# Editing a nanobody against an archaeal methyltransferase-domain protein

Our target is a methyltransferase type 11 domain-containing protein from Archaea.

Target sequence: MSKLEIGSGNKPKEGYLHFDIRNNVNADVVGDAKNLPFKDEEFSEVYSRFFLEHLFRKDAKIALREMYRVLKKEGTLEIIVPNIACFCKLFLNESGQKKEWALNKIYGFENYAEDHHYFGYDEETLKNFLIETGFREIERVKTEEQYLYLRAIK

Starting nanobody, numbered sequentially along its chain: QVQLVESGGGLVQAGGSLRLSCAASGSTFSTYNMGWYRQAPGKERELVAAINNNGQTAYADSVKGRFTISRDNAKNTVYLQMNSLKPEDTAVYYCNFFYRRLRGGEWETEDYWGKGTPVTVSS

Folding the sequences together gives this model.
Amino acid sequence: MSKLEIGSGNKPKEGYLHFDIRNNVNADVVGDAKNLPFKDEEFSEVYSRFFLEHLFRKDAKIALREMYRVLKKEGTLEIIVPNIACFCKLFLNESGQKKEWALNKIYGFENYAEDHHYFGYDEETLKNFLIETGFREIERVKTEEQYLYLRAIK
Amino acid sequence: QVQLVESGGGLVQAGGSLRLSCAASGSTFSTYNMGWYRQAPGKERELVAAINNNGQTAYADSVKGRFTISRDNAKNTVYLQMNSLKPEDTAVYYCNFFYRRLRGGEWETEDYWGKGTPVTVSS
């Protein structure tokens, strides 16, 4: 049973097939997730960590449809993004380095073009995107305030 | 009708290298997604590497850093360079070309498989 990791970066998940989006610095990184090179219902699990927020809203919805497409029926998606609600509160309530850190979590780091965040998520927004895509049994599997860690079933 | 022909398989000692090729006839090669699958005796077929039409790649954890997938659109060919081969890489390797498009409100899929090329890695 094959398991897919999208956006592997520097922390690849062991035992997963890794789709590496960062190897082509001259390509439109956003467009790569919109055409996954996998067949329908190929994977039992899809894992996406700190990836979706790097896509514009429209493109993020297309990427979610691709994740849904490549999952088997009853397959699971685990998706992790920064919780914009948390970092907005930190920005308003903190100063100095903590305020700057909150801005970096809202907008992304500026070291590389692919580090920018082009859309922000709170729990309701991400759940609604997943529902719209066709996922069911959507739950937040960890309660850390800084990150949305959702699990969904195809 | 697209036909796929794999070549480059064979017997190699552990630590060695092989380069698999898969050529397609009569198609618009640049629109396909391509992959290499393998099937060892008694095991299910598994995806080893894939490449989309934009050149982005994916690799199974067991081969990442050792195998490289590439494509040559002018020759309608996909390649798998296999370095640092291990006995666990012994399998029949299959290439796959596929394409999906929306036509008249319905998704159409073109899905083609090669016949496979055996690879044996000895100790």
């Amino acid at each position: 049973m094959s398991k897919l990791e999208i956006g592997s970066g520097n922390k690849p998940k062991e035992g997963y097939l890794h789709f590496d989006i960062r190897n082509n610095v001259n390509a439109d990184v956003v467009g790569d997730a919109k055409n996954l090179p996998f067949k329908d219902e190929e994977f039992s699990e899809v894992y996406s960590r700190f990836f979706l927020e790097h896509l514009f809203r429209k493109d993020a919805k297309i990427a979610l449809r691709e994740m849904y497409r490549v999952l088997k029926k009853e397959g699971t998606l685990e998706i992790i993004v920064p919780n914009i609600a948390c970092f907005c509160k930190l920005f308003l309530n903190e100063s100095g380095q903590k305020k700057e850190w909150a801005l970096n979590k809202i907008y992304g780091f500026e070291n590389y073009a692919e580090d920018h965040h082009y859309f922000g998520y709170d729990e309701e927004t991400l759940k609604n995107f997943l529902i719209e895509t066709g996922f069911r049994e959507i739950e937040r599997v960890k309660t850390e305030e800084q990150y949305l860690y959702l699990r969904a079933i195809k | 009708q697209v036909q796929l022909v794999e070549s480059g398989g064979g017997l190699v000692q552990a630590g060695g290298s092989l380069r698999l090729s898969c050529a397609a006839s009569g198609s618009t090669f640049s629109t396909y997604n391509m992959g290499w699958y393998r099937q060892a005796p008694g095991k299910e077929r598994e995806l080893v590497a894939a490449i989309n039409n934009n050149g982005q790649t994916a690799y199974a954890d067991s081969v990442k850093g050792r195998f490289t997938i590439s494509r040559d659109n002018a020759k309608n060919t996909v390649y798998l360079q296999m370095n640092s081969l291990k006995p666990e890489d012994t399998a029949v390797y299959y290439c796959n070309f596929f394409y999906r498009r929306l036509r008249g409100g319905e998704w159409e899929t073109e899905d083609y498989w090669g016949k496979g090329t055996p690879v044996t890695v000895s100790s």

Every structure and outcome here is a computer prediction, untested by experiment.

## p.Thr57Phe

After p.Thr57Phe, the binder is predicted to bind more loosely. Its Thr57, in CDR2, makes a backbone-to-backbone hydrogen bond with target Asp20. Phenylalanine could make that bond too, so bulk may be the trouble, but the mutant has no reliable pose to show us. We keep the starting design.

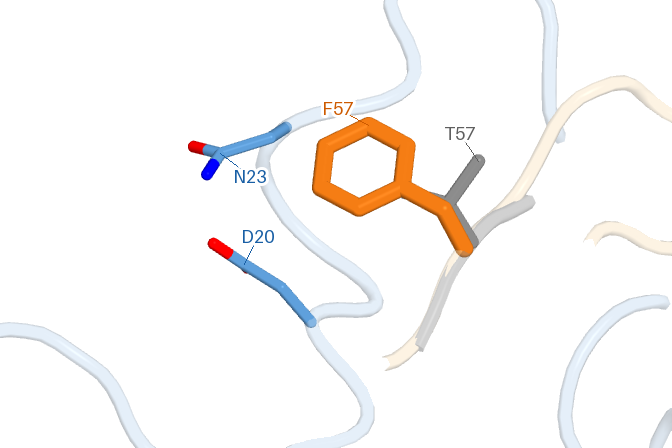
Here is p.Thr57Phe near target Asp20 and Asn23, with the old side chain gray, the new one orange and target residues blue. The close-ups each come from a single predicted structure, whose polar contacts are dashed; only those that persist from model to model count as bonds in the text.

## p.Ala50Trp, p.Asn52His and p.Asn96Gln

These edits presumably make the binder inferior to the best design so far. In CDR2, Ala50 rests against target Pro37 and Phe38, while Asn52 touches Pro37 and hydrogen-bonds to the target's Asn35 backbone. Asn96, in CDR3, grazes target Lys39. Tryptophan could crowd alanine's spot, but the pose is uncertain and we cannot separate the three edits.

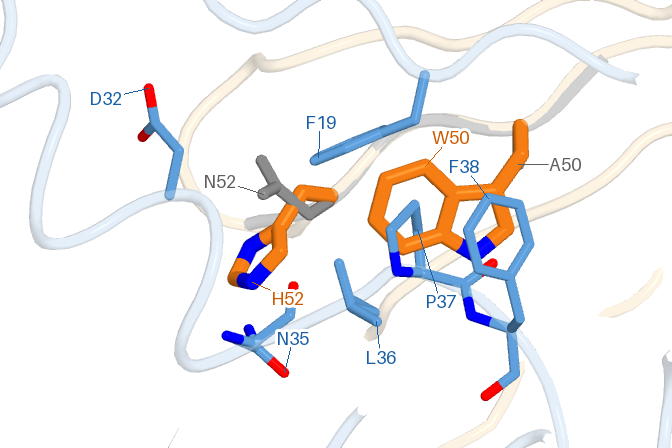
We see p.Ala50Trp and p.Asn52His laid onto the earlier pose, near target Asn35, Pro37 and Phe38.

## p.Asn53Trp, p.Asn54Trp and p.Tyr59His

When these CDR2 edits are introduced, predicted binding declines sharply. Beforehand, Asn53 hydrogen-bonds to target Asn35, Asn54 brushes target Gly31 and Asp32, and Tyr59 pairs its backbone with target His18. Two tryptophans may be too much for this polar edge, though no dependable pose emerges to tell us.

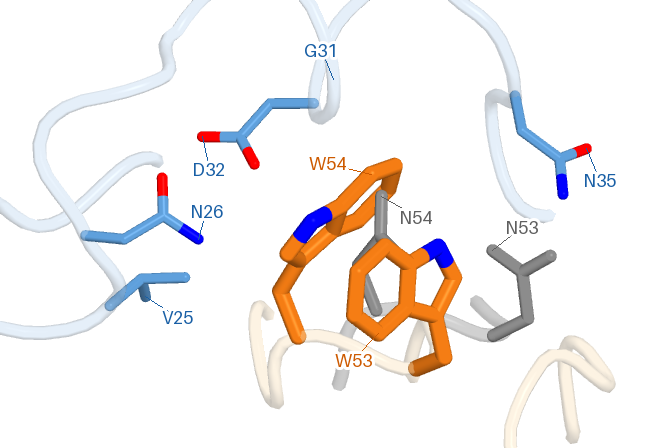
Here are p.Asn53Trp and p.Asn54Trp near target Gly31, Asp32 and Asn35.

## p.Tyr59Ser, p.Phe98Leu and p.Arg100Leu

This combination is predicted to be highly unfavorable for binding. Besides changing position 59, it replaces two CDR3 residues: Phe98, which lies against target Pro37, Phe38 and Lys39, and Arg100, which forms a salt bridge with target Asp40. Leucines supply neither ring nor charge. Either loss could matter, but the mutant's placement is unresolved.

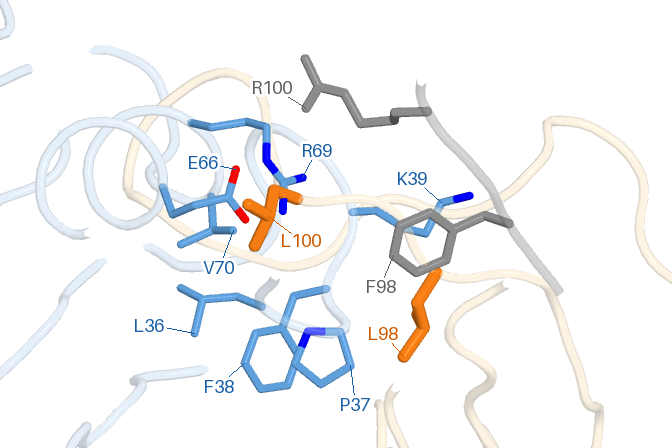
We see p.Phe98Leu and p.Arg100Leu laid onto the earlier pose, near target Pro37, Phe38, Lys39 and Arg69.

## p.Asp111Phe

The p.Asp111Phe mutant's modelled engagement with the target fades dramatically. Asp111, in CDR3, forms a salt bridge with target Lys39. We get no trustworthy new pose, but a neutral ring cannot balance lysine's charge, which plausibly explains the drop.

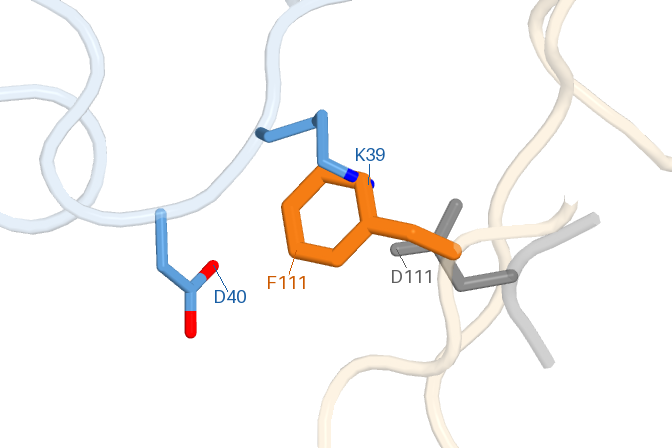
Here p.Asp111Phe is laid onto the earlier pose, beside target Lys39 and Asp40.

## p.Arg100Glu

Once p.Arg100Glu is introduced, we expect a much weaker binder. Arg100 lies against the target's like-charged Arg69, so reversing its charge might sound attractive. But it also pairs with target Asp40, where glutamate would bring repulsion. That pairing seems to matter more, although the new pose is uncertain. We still hold the starting design.

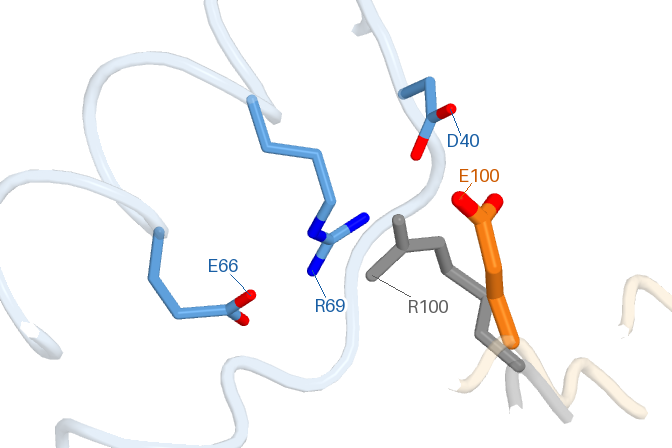
Here p.Arg100Glu is laid onto the earlier pose, among target Asp40, Glu66 and Arg69.

## p.Gln56Gly

After p.Gln56Gly, the binder is predicted to bind tighter. Gln56, in CDR2, touches target Phe19 and hydrogen-bonds to target Asp32, whereas glycine only skims them. Notice, though, that the binder's Asn52 now bonds to Asp32. Perhaps removing the side chain lets the loop settle differently. This becomes the best design so far.

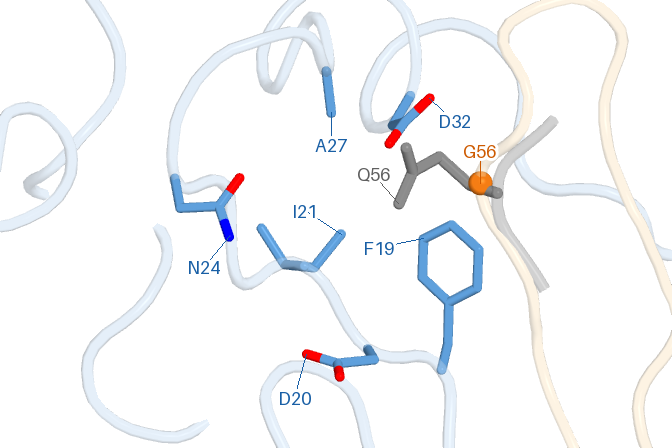
We see p.Gln56Gly near target Phe19 and Asp32.

## p.Asn33Ile

For predicted target binding, p.Asn33Ile makes the binder far inferior to the best design so far. Isoleucine keeps this CDR1 position's contact with target Pro37 but cannot make asparagine's hydrogen bond to target Asn35. Other contacts go too, including the new bond from Asn52 to target Asp32. So Asn33 may help position its neighbors, and we keep it.

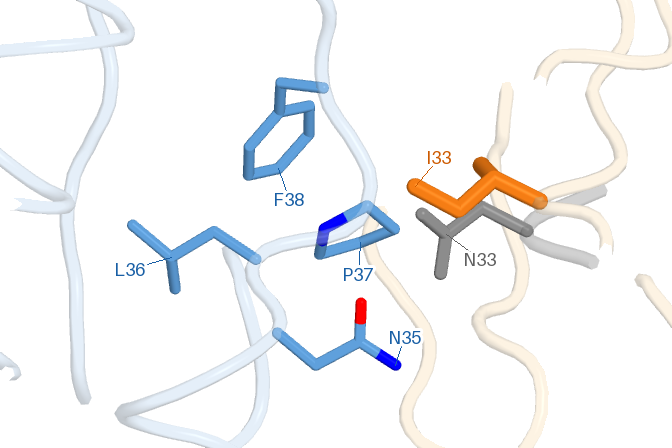
Here is p.Asn33Ile beside target Asn35 and Pro37.

## p.Gly56Ile, p.Tyr59His and p.Thr109Ala

When these edits enter the best design so far, predicted binding improves. Ile56 settles against target Phe19, Asn24 and Ala27, offering a hydrophobic surface that glycine lacks. His59 loses the backbone bond to target His18 and makes only glancing contact. Position 109, in CDR3, has no lasting contact before or after. Isoleucine is the tempting explanation, but nothing isolates it. We carry all three forward.

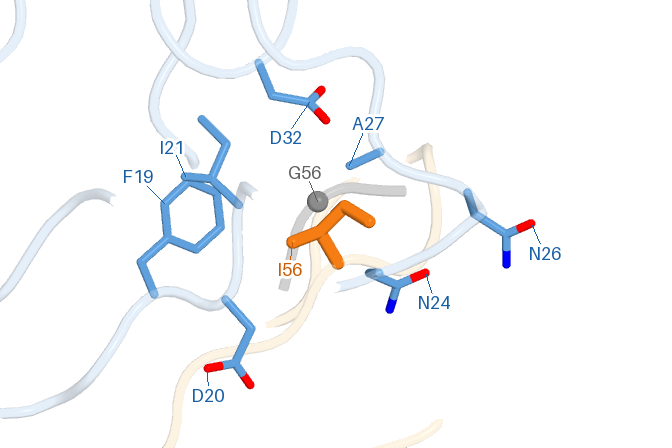
We see p.Gly56Ile near target Phe19, Asn24 and Ala27.

## p.Ile56His, p.His59Phe and p.Phe98Tyr

This set is computed to be strongly unfavorable for binding. It puts more polar side chains at two packing positions, 56 by target Phe19 and 98 by target Pro37 and Phe38, and changes the lightly engaged His59. Poorer hydrophobic packing is conceivable, but without a credible pose we cannot assign blame.

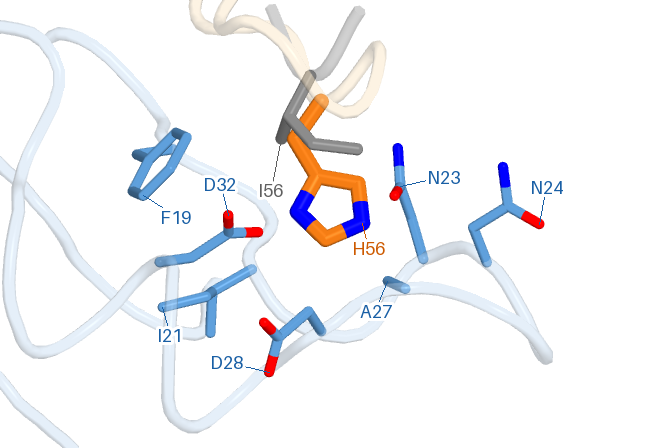
Here is p.Ile56His near target Phe19, Asn24 and Ala27.

## p.Asn54Glu

The p.Asn54Glu mutant's engagement is expected to fade steeply. By now, the binder's Asn54 hydrogen-bonds to target Asp32. Glutamate finds no stable contact, and Asn52 loses its bond to Asp32 as well. An acidic side chain is probably a poor neighbor for that aspartate.

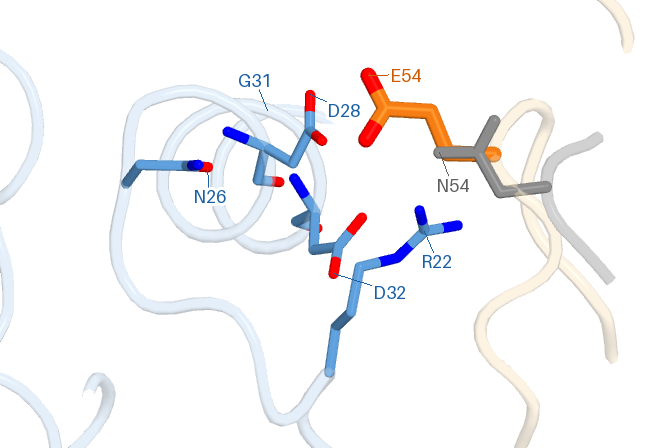
We see p.Asn54Glu near target Asp28 and Asp32.

## p.Asn54Glu, p.Phe98Tyr and p.Tyr99Leu

Once these edits are introduced, the binder is predicted to become weaker. Glu54 trades target Asp32 for a hydrogen bond to target Asn35. Tyr98 leaves target Pro37 and Phe38 and lies against Lys39 and Asp40. Position 99 has no regular contact either way. The decline is milder than with p.Asn54Glu alone, and the contacts don't clearly say why. We adopt neither mutant.

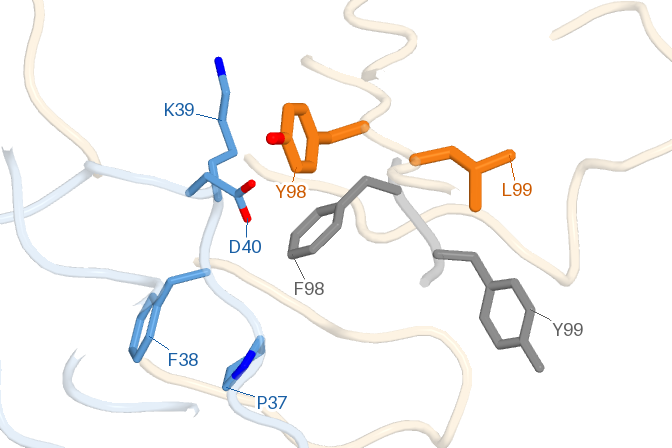
Here are p.Phe98Tyr and p.Tyr99Leu near target Pro37, Phe38, Lys39 and Asp40.

## p.Asn96Ser

After p.Asn96Ser, the binder is expected to bind tighter. At this stage Asn96 hydrogen-bonds to target Lys39, and the shorter serine does the same. Elsewhere, Asn54 gains a bond to target Asp28 and Trp107 meets target Glu66, while Thr57 loses its bond to target Asp20 and Arg100 its salt bridge to Glu66. This mixed exchange offers no simple explanation, but we have a new best design so far.

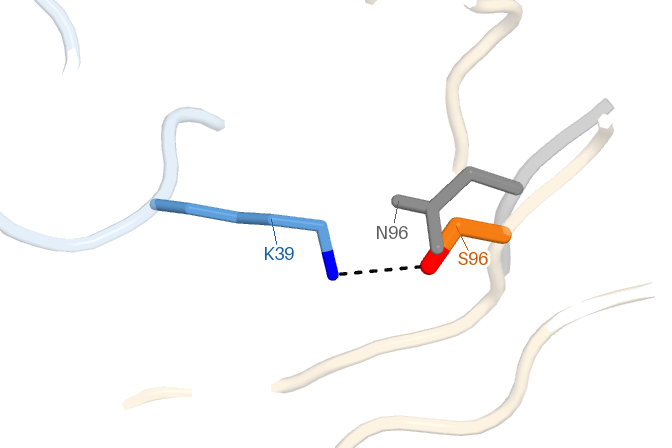
We see p.Asn96Ser beside target Lys39.

## p.Phe98Thr

As a partner for the target, the p.Phe98Thr mutant is presumably far inferior to the best design so far. Threonine hydrogen-bonds to target Lys39 but gives up the ring's packing across Pro37, Phe38 and Lys39. The binder's Arg100 also loses target Asp40. A few new contacts around CDR2 apparently cannot compensate, so Phe98 stays.

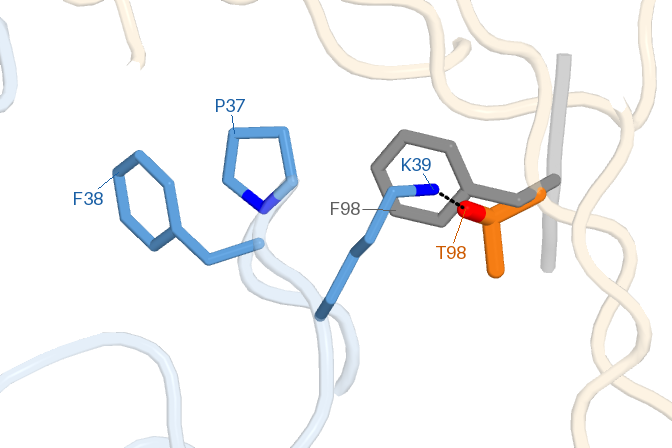
Here is p.Phe98Thr near target Pro37, Phe38 and Lys39.

## p.Asp111Ile

When p.Asp111Ile is introduced, modelled binding declines severely. Isoleucine still touches target Lys39, but the salt bridge disappears, as does Ser96's hydrogen bond to that lysine. Recall phenylalanine here: both results suggest that hydrophobic contact cannot replace the negative charge.

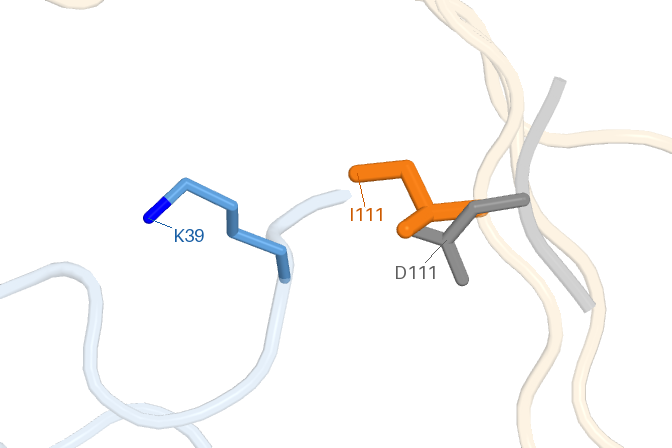
We see p.Asp111Ile beside target Lys39.

## p.Leu102Ser

The edit p.Leu102Ser is predicted to be very unfavorable for binding. Leu102, in CDR3, leans on Arg65 in a target helix. Serine makes no persistent contact, and Asn54's bond to target Asp28 also goes. Arginine has a hydrocarbon stem, which leucine probably covers better than a small polar residue can. We keep leucine.

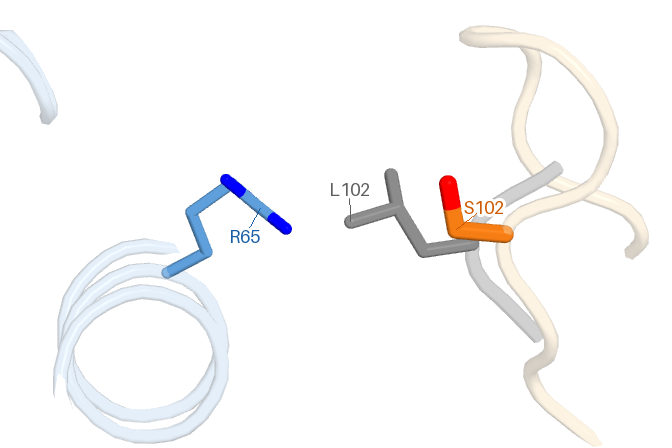
Here is p.Leu102Ser near target Arg65.

## What this target wants

The best design overall carries p.Gln56Ile, p.Tyr59His, p.Asn96Ser and p.Thr109Ala. It is predicted to bind far better than the start, with a confidently modelled interface.

Final sequence: QVQLVESGGGLVQAGGSLRLSCAASGSTFSTYNMGWYRQAPGKERELVAAINNNGITAHADSVKGRFTISRDNAKNTVYLQMNSLKPEDTAVYYCSFFYRRLRGGEWEAEDYWGKGTPVTVSS

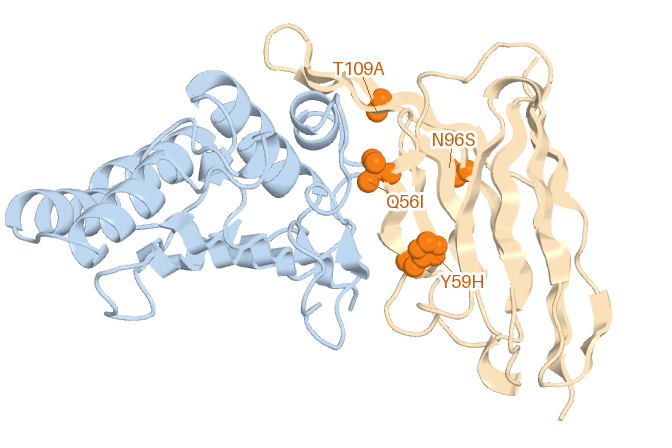
The whole final complex shows the target pale blue, the binder pale orange and the side chains that differ from the start as orange spheres.

The predictions favor a binder built around the target's loop from Asn35 to Asp40. They favor Phe98 across Pro37, Phe38 and Lys39, an acidic residue at 111 and a small polar serine at 96 for Lys39, Arg100 for Asp40, and Asn33 for Asn35.

Around that center, neutral asparagines at binder positions 52 and 54 bond to target Asp32, and Leu102 covers target Arg65. Ile56 suits target Phe19, though its benefit is never isolated. The binder's Leu47, Ala50 and Ala58 add packing around target Phe38.

What should we avoid? The predictions disfavor acidic residues at binder positions 54 and 100, hydrophobic replacements at 33 and 111, small polar ones at 98 and 102, and phenylalanine at 57. Tryptophans in CDR2 also fare poorly, though we only see them in combinations.